Target, a MORN repeat variant from Salipaludibacillus aurantiacus: MVKYNVVKIEYHDKNGKKIKFDCQDVELFDNTPEYTGYWSAERVTYKDFRLTEKNRSQFIFYTDQHIRLEGRGAVQSNGQNGYSIIGEGELVRK

Starting antibody Fv, numbered sequentially along each chain: VH: EVQLVESGGGLVQPGGSLRLSCAASGYTFSFSSMNWVRQAPGKGLEWVGDIFIRLGSTNYNQNFKDRFTISRDKSKNTAYLQMNSLRAEDTAVYYCARPNPKSSYGRALAYWGQGTLVTVSS VL: DIQMTQSPSSLSASVGDRVTITCRASESLYYSGRNYLNWFQQKPGKAPKLLIYSASTLQSGVPSRFSGSGSGTDFTLTISSLQPEDFATYYCHQSEDNVDAFGQGTKVEIK

Backbone model:
Amino acid sequence: MVKYNVVKIEYHDKNGKKIKFDCQDVELFDNTPEYTGYWSAERVTYKDFRLTEKNRSQFIFYTDQHIRLEGRGAVQSNGQNGYSIIGEGELVRK
Amino acid sequence: EVQLVESGGGLVQPGGSLRLSCAASGYTFSFSSMNWVRQAPGKGLEWVGDIFIRLGSTNYNQNFKDRFTISRDKSKNTAYLQMNSLRAEDTAVYYCARPNPKSSYGRALAYWGQGTLVTVSS
Amino acid sequence: DIQMTQSPSSLSASVGDRVTITCRASESLYYSGRNYLNWFQQKPGKAPKLLIYSASTLQSGVPSRFSGSGSGTDFTLTISSLQPEDFATYYCHQSEDNVDAFGQGTKVEIK
């Protein structure tokens, strides 16, 4: 399992609009290559970010190591204004 | 090897209902999405919708969202297309298809089943 | 939703000819460094086969005579030297949005 500290996320909202936002304390967990598609982004909290639970998008993650990663995922609420992004398919480094 | 097998097609009368199945094997079913694509006789491909298997989240072509429902049973490695209020124009071969799981493919549909024919006729 | 328009609807060509098929999207398919445009080949009675993804990347096992180009809204599939086995219908497909769409198809006939 590889962990990344995420500083920016890019995605499509439920209306198809392209959103890019800065973030703090977001952790991206990647369980590739042993398991296709097991990745998640945790503690996605952003007060201007209007996540719809179960929204699906191609997410782009920008890390503090200047690495860009992308994967398809869906939003899951964790309560207390927190979200996870749950991966479906592989996370790919760009 | 990835295999997708559609079933459940057949003859149905207008106004009727039918459930199609897509049995998947050769990969971990819950790590991917499943797409339904149809093709009317002599016509082009039309995307119907998809489902994220792990969470059950769906997207639909707006033309179908009120009449068609996509679901799955993870324990049976099977996705479903429930079709209601069927019309003659729903006559088509229905395919299931899934993307290559690598995001570099951008959801390009790399794997397809053989298709199952649905005929809506009185 | 993003609309896809292919041109021409059909064409006839001889073995060895260079063939081009165009696809136009109603909105840009470029998103964070990638064009979400894919090309498929379909022969009668068969499921579609992926040829090209991300506008220009050849799928494994696809002959090098196939190539894709374009960015944003305008895309081209090229067959550099048409072969008898290339008789088929070709579809573009966008996967940029959560709601996918196919072009109407281009039938390639070989004499």
């Amino acid at each position: 399992m590889v962990k990344y500290n995420v500083v920016k996320i890019e995605y499509h909202d439920k209306n198809g609009k392209k959103i890019k936002f800065d973030c703090q304390d977001v952790e991206l967990f990647d369980n590739t290559p042993e398991y296709t598609g097991y990745w998640s982004a945790e503690r996605v909290t952003y007060k201007d970010f209007r996540l719809t639970e179960k929204n699906r998008s191609q997410f782009i993650f920008y890390t503090d190591q200047h690495i860009r990663l992308e994967g398809r995922g869906a939003v899951q609420s964790n309560g207390q204004n927190g979200y996870s992004i749950i991966g479906e398919g592989e996370l790919v480094r760009k | 090897e990835v295999q997708l097998v559609e079933s459940g097609g057949g003859l149905v009368q207008p106004g009727g209902s039918l459930r199609l199945s897509c049995a998947a094997s050769g990969y971990t079913f819950s790590f991917s999405s499943m797409n339904w694509v149809r093709q009317a006789p002599g016509k082009g491909l039309e995307w119907v919708g998809d489902i994220f298997i792990r969470l059950g989240s769906t997207n639909y072509n707006q033309n179908f969202k009120d009449r068609f429902t996509i679901s799955r049973d993870k324990s049976k490695n099977t996705a479903y297309l429930q079709m209601n209020s069927l019309r003659a124009e729903d006559t088509a071969v229905y395919y299931c298809a899934r993307p290559n799981p690598k995001s570099s493919y951008g959801r390009a549909l790399a794997y397809w089943g053989q298709g199952t024919l649905v005929t809506v006729s009185s | 939703d993003i609309q896809m328009t292919q041109s021409p609807s059909s064409l006839s060509a001889s073995v060895g000819d260079r063939v081009t098929i165009t696809c136009r999207a109603s909105e840009s398919l470029y998103y964070s460094g990638r064009n979400y445009l894919n090309w498929f080949q379909q022969k009668p009675g068969k499921a579609p086969k992926l040829l090209i993804y991300s506008a220009s990347t050849l799928q494994s096992g696809v002959p090098s005579r196939f190539s894709g180009s374009g960015s944003g809204t305008d895309f081209t599939l090229t067959i550099s030297s048409l072969q008898p086995e290339d008789f088929a219908t070709y579809y573009c497909h966008q996967s940029e949005d959560n709601v996918d769409a196919f072009g109407q198809g281009t039938k390639v006939e070989i004499k």

All structures and effects of sequence changes here are computed predictions, not measurements.

## Candidate 1

Given heavy T58N and light Y31G, the model expects greatly diminished binding. In the starting design, which remains the incumbent, light Y31 in CDR-L1 lies against target E10, H12, K18, Q58 and I60, while heavy T58 in CDR-H2 only grazes target R56. The candidate cannot be placed reliably. Losing the ring is a plausible cause, though neither change is tested alone.

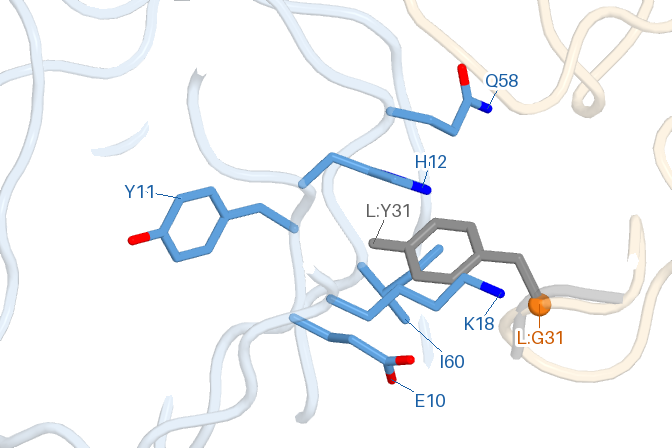
Light Y31G overlaid on the incumbent's pose, old side chain gray and new orange, with target residues including H12, K18 and I60 in blue. Throughout, dashed lines are the polar contacts of just the one model drawn; a bond that most other predictions lack is treated as absent in the text.

## Candidate 2

Heavy F52V with heavy S57T, both in CDR-H2, is predicted to disfavor binding strongly. The incumbent's heavy F52 rests on target R56, A74 and E88, and heavy S57 also meets R56. No dependable pose emerges, but valine may be too short to cover that patch.

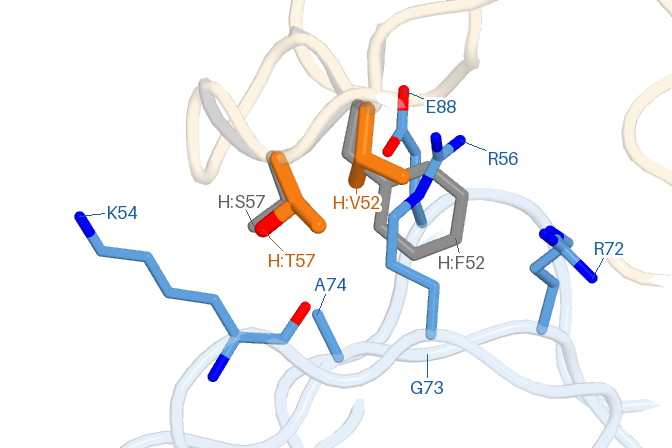
Heavy F52V and S57T overlaid near target R56, A74 and E88.

## Candidate 3

Heavy D50R, heavy F52L and light Y31F likely make a much looser binder. Heavy D50 in CDR-H2 forms a salt bridge with target R56, which an arginine would presumably repel. The candidate also gives up the heavy F52 ring and the light Y31 hydroxyl. Its placement is uncertain, and these effects cannot be separated.

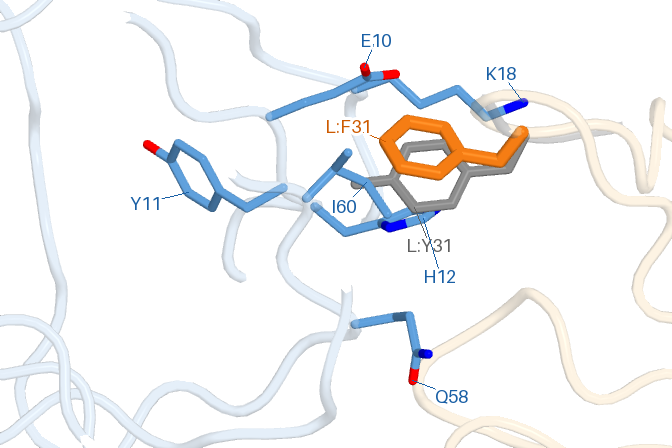
Light Y31F overlaid near target E10, H12, K18 and Q58.

## Candidate 4

The model suggests that heavy S57W, T58I and S104Q leave affinity far lower than before. Heavy S57 and T58 sit by target R56, whereas heavy S104 in CDR-H3 has no stable partner. Tryptophan may crowd the CDR-H2 contact, although there is no trustworthy pose to confirm it.

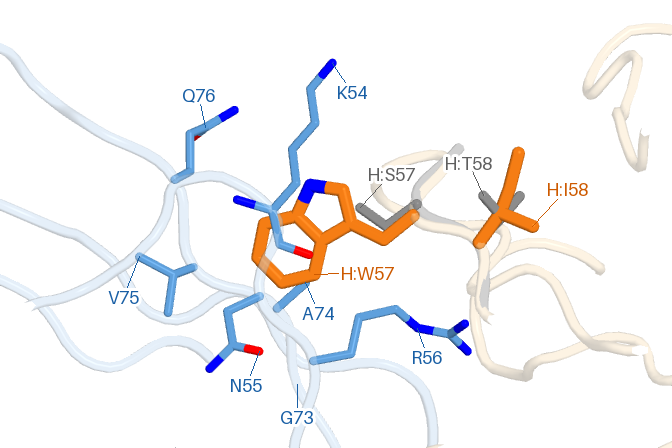
Heavy S57W and T58I overlaid near target K54, N55 and R56.

## Candidate 5

For predicted binding, light Y31Q with light S32F is beneficial. Light Q31 trades the tyrosine's broad footprint for packing and a hydrogen bond at target H12. Light S32 touched target I60, while F32 spans target H12, Q58, I60 and E70, perhaps taking over the lost ring's role. Heavy T58 and S103 gain backbone hydrogen bonds to target N55 and E90, and light E96 loses its bond to target H12. This becomes the incumbent.

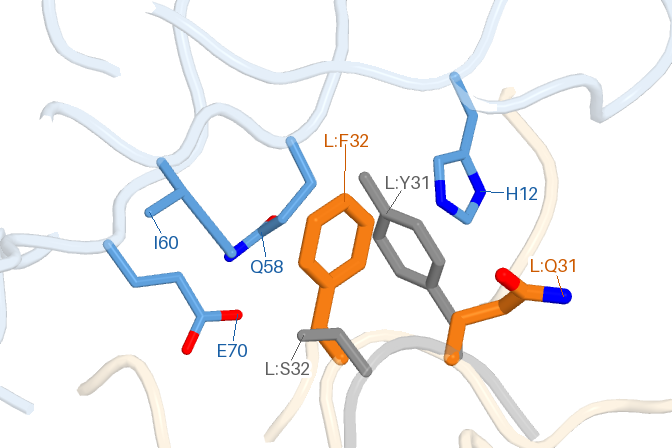
Light Y31Q and S32F by target H12, Q58, I60 and E70, with the old binder overlaid on the new pose.

## Candidate 6

With heavy L55Y and light F32L, the model expects sharply reduced binding. Heavy L55 in CDR-H2 nestles against target A74, Q76 and I86, where tyrosine may fit poorly. Leucine also removes the flat face of light F32. Without a reliable pose, either could be responsible.

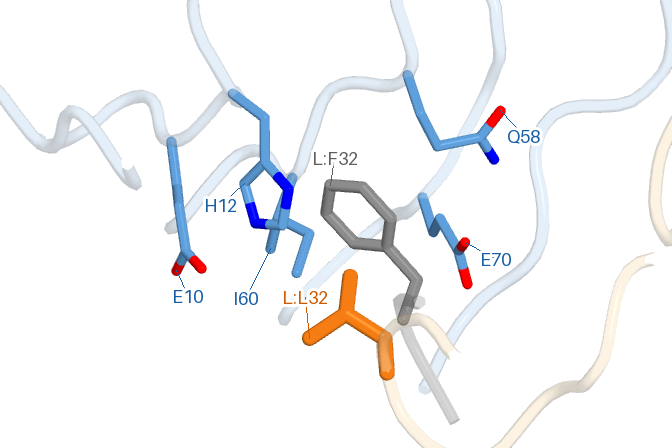
Light F32L overlaid near target H12, Q58, I60 and E70.

## Candidate 7

Heavy S57A with light F32T disfavors binding in the model. Light T32 keeps target I60 and hydrogen-bonds to target E70, but loses the packing against target H12 and Q58. Heavy A57, like the serine, only brushes target N55 and R56. The smaller CDR-L1 footprint may explain the decline, and the incumbent stays.

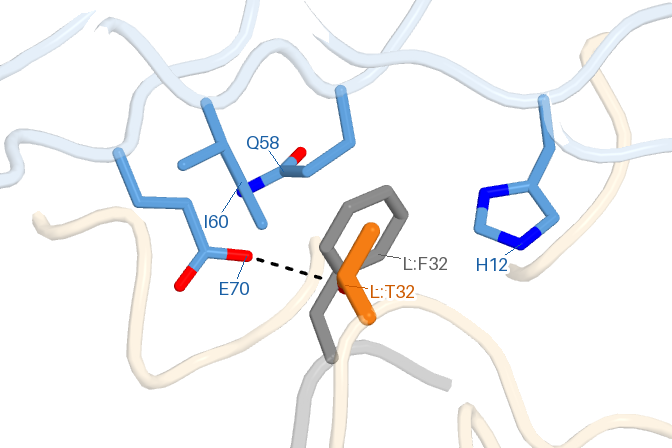
Light F32T beside target H12, Q58, I60 and E70.

## Candidate 8

Heavy L55R and light R34N likely loosen binding considerably. The first puts a charge beside the nonpolar target A74 and I86, and the second removes a CDR-L1 salt bridge to target E70. Both could be costly, but the candidate has no settled pose.

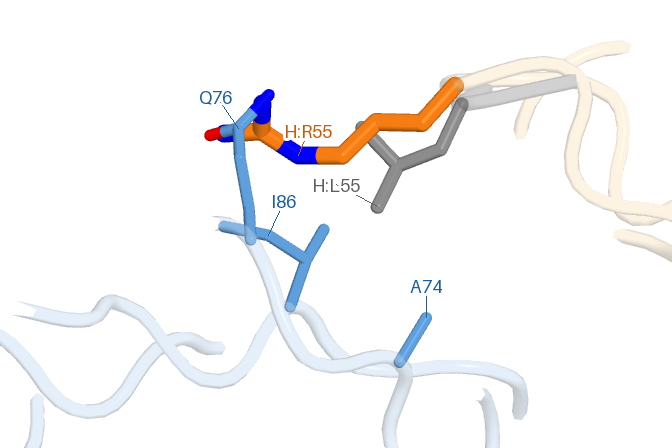
Heavy L55R overlaid near target A74, Q76 and I86.

## Candidate 9

The model suggests that heavy F52I and R54S leave affinity much lower. In the incumbent's CDR-H2, F52 covers target R56, A74, I86 and E88, and heavy R54 lies along target Y38 and I86. Smaller side chains probably leave this surface uncovered, though the new contacts are uncertain.

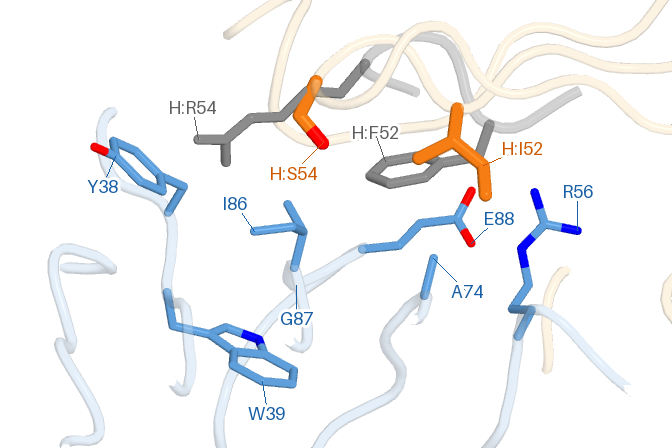
Heavy F52I and R54S near target Y38, R56, I86 and E88.

## Candidate 10

For modelled binding, the combination of heavy S57A, heavy Y105H, light F32T and light E96R is beneficial. Heavy A57 now packs against target K54 and R56. Light T32 lacks the ring's contact with target H12, but touches target Q58 and I60 and hydrogen-bonds to E70 and, through its backbone, K94.

Only heavy Y105H in CDR-H3 and light E96R in CDR-L3 distinguish this from candidate 7. Neither position holds a steady contact before or after, so their joint effect may be indirect. All four changes carry forward.

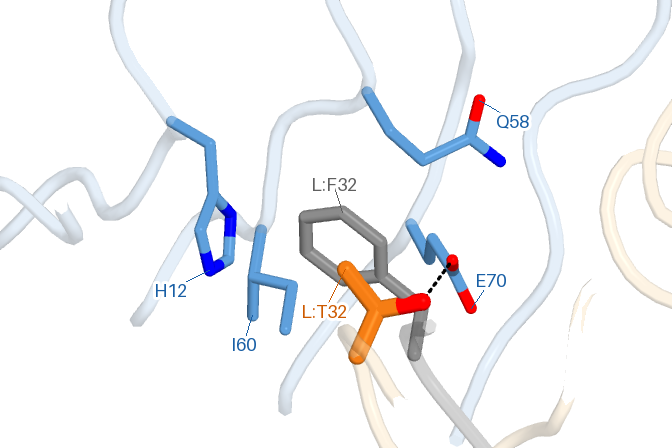
Light F32T among target H12, Q58, I60 and E70.

## Candidate 11

Given heavy N100I, light R34H and light D97S, the model expects improved binding. Light R34 paired with target E70 but sat near the positive target K94. Histidine, mostly neutral, hydrogen-bonds to both and may relieve that repulsion. The other changes, in CDR-H3 and CDR-L3, make no lasting contact but could contribute, since heavy S103 shifts from target E70 toward Q58, R72 and G89. All three are kept.

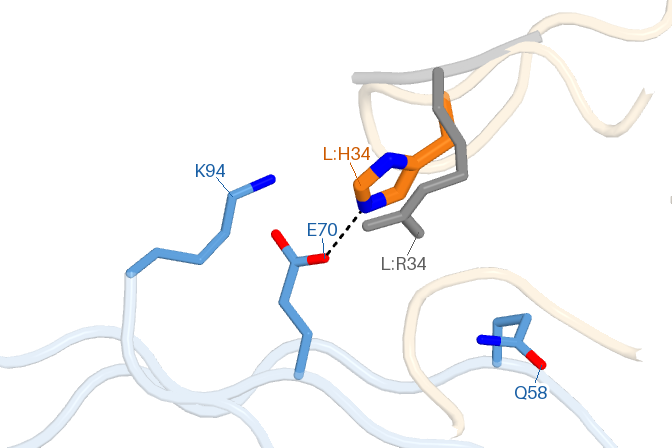
Light R34H beside target Q58, E70 and K94.

## Candidate 12

Heavy A57Q with heavy S104D is predicted to favor binding. Heavy D104 retains the serine's packing against target E70 and V92, adding a salt bridge to target K94 and a backbone hydrogen bond to target Q58. These gains may outweigh having the acidic E70 nearby. Heavy Q57 keeps target K54 but releases R56, which heavy F52 now contacts again. The pair enters the incumbent.

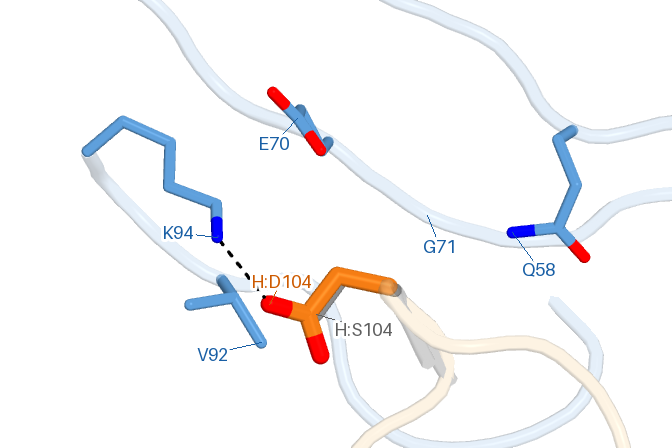
Heavy S104D beside target Q58, E70, V92 and K94.

## Candidate 13

Heavy F31D, heavy R54I, light T32N and light Y36L likely give a far looser binder. Heavy F31 in CDR-H1 lies across the target loop from Y35 to Y38, and heavy R54 also meets Y38. Light T32 and Y36 touch target I60 and Q58, respectively. Aspartate seems a poor substitute for a packing ring, but with no credible pose the cause stays open.

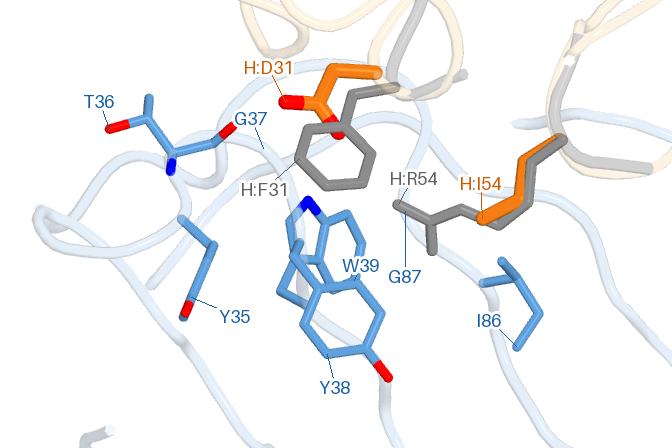
Heavy F31D and R54I overlaid near target Y35, T36, Y38 and I86.

## Candidate 14

The model suggests that heavy F52Y, L55Q and D104N leave affinity far below the incumbent's. The first two bring polar groups to positions that pack against target I86, and the third removes the charge that pairs with target K94. Any of them might hurt, and the binder cannot be positioned with confidence.

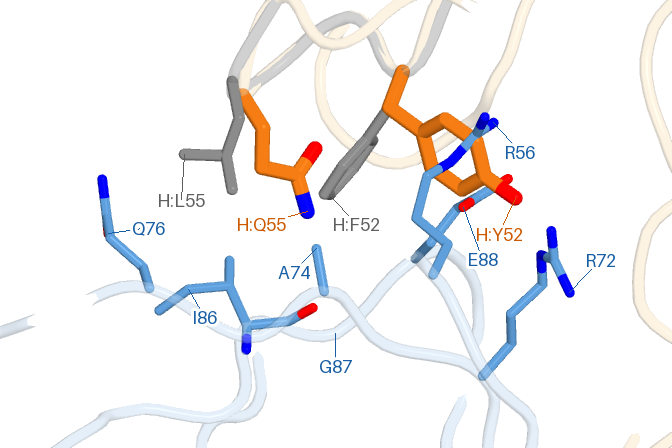
Heavy F52Y and L55Q overlaid near target R56, A74, I86 and E88.

## Candidate 15

For predicted binding, heavy I51L, F52N and S103T are together very harmful. Heavy I51 only skims target R56, but heavy S103 hydrogen-bonds to the backbone of target R72 and E90. An added methyl could disturb that fit, while asparagine removes the heavy F52 ring. No reliable pose distinguishes these explanations, and the changes are dropped.

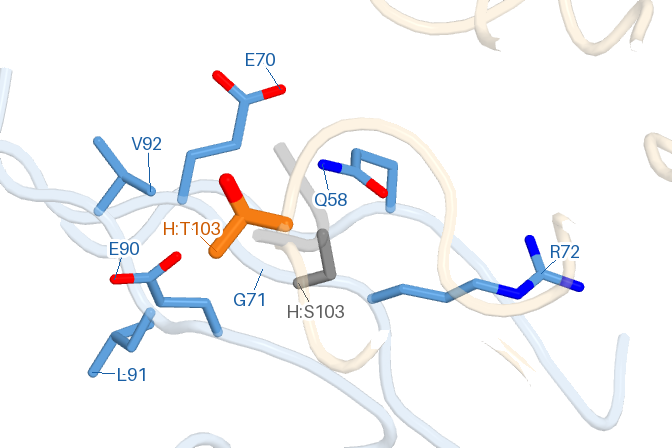
Heavy S103T near target Q58, R72 and E90.

## What the predictions favor

The best design is candidate 12, predicted to bind far better than the start. It carries heavy S57Q, N100I, S104D and Y105H, and light Y31Q, S32T, R34H, E96R and D97S.

Final sequence: VH: EVQLVESGGGLVQPGGSLRLSCAASGYTFSFSSMNWVRQAPGKGLEWVGDIFIRLGQTNYNQNFKDRFTISRDKSKNTAYLQMNSLRAEDTAVYYCARPIPKSDHGRALAYWGQGTLVTVSS VL: DIQMTQSPSSLSASVGDRVTITCRASESLYQTGHNYLNWFQQKPGKAPKLLIYSASTLQSGVPSRFSGSGSGTDFTLTISSLQPEDFATYYCHQSRSNVDAFGQGTKVEIK

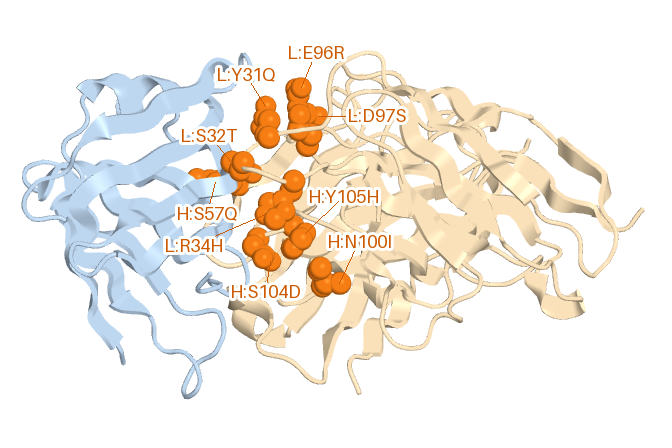
The final complex, target pale blue and binder pale orange, with side chains that differ from the start as orange spheres.

The predictions favor a heavy-chain packing core: phenylalanine at 31 against target Y35 to Y38, phenylalanine at 52 across target R56, A74 and I86 to E88, and the long R54 and nonpolar L55 against target I86. Around it, the acidic heavy D50 and D104 pair with target R56 and K94, and the small heavy S103 bonds to the target backbone.

On the light chain, they favor neutral polar side chains: Q31 at target H12, H34 at target E70, and N98 at target N55, R56 and R72. Light 32 covers target I60 with phenylalanine or threonine, depending on the surrounding sequence.

They argue against replacing heavy F52, even with tyrosine, against altering heavy R54 or L55, and against removing the paired acids. Those changes always come with others, so this advice rests on patterns and contacts rather than isolated effects.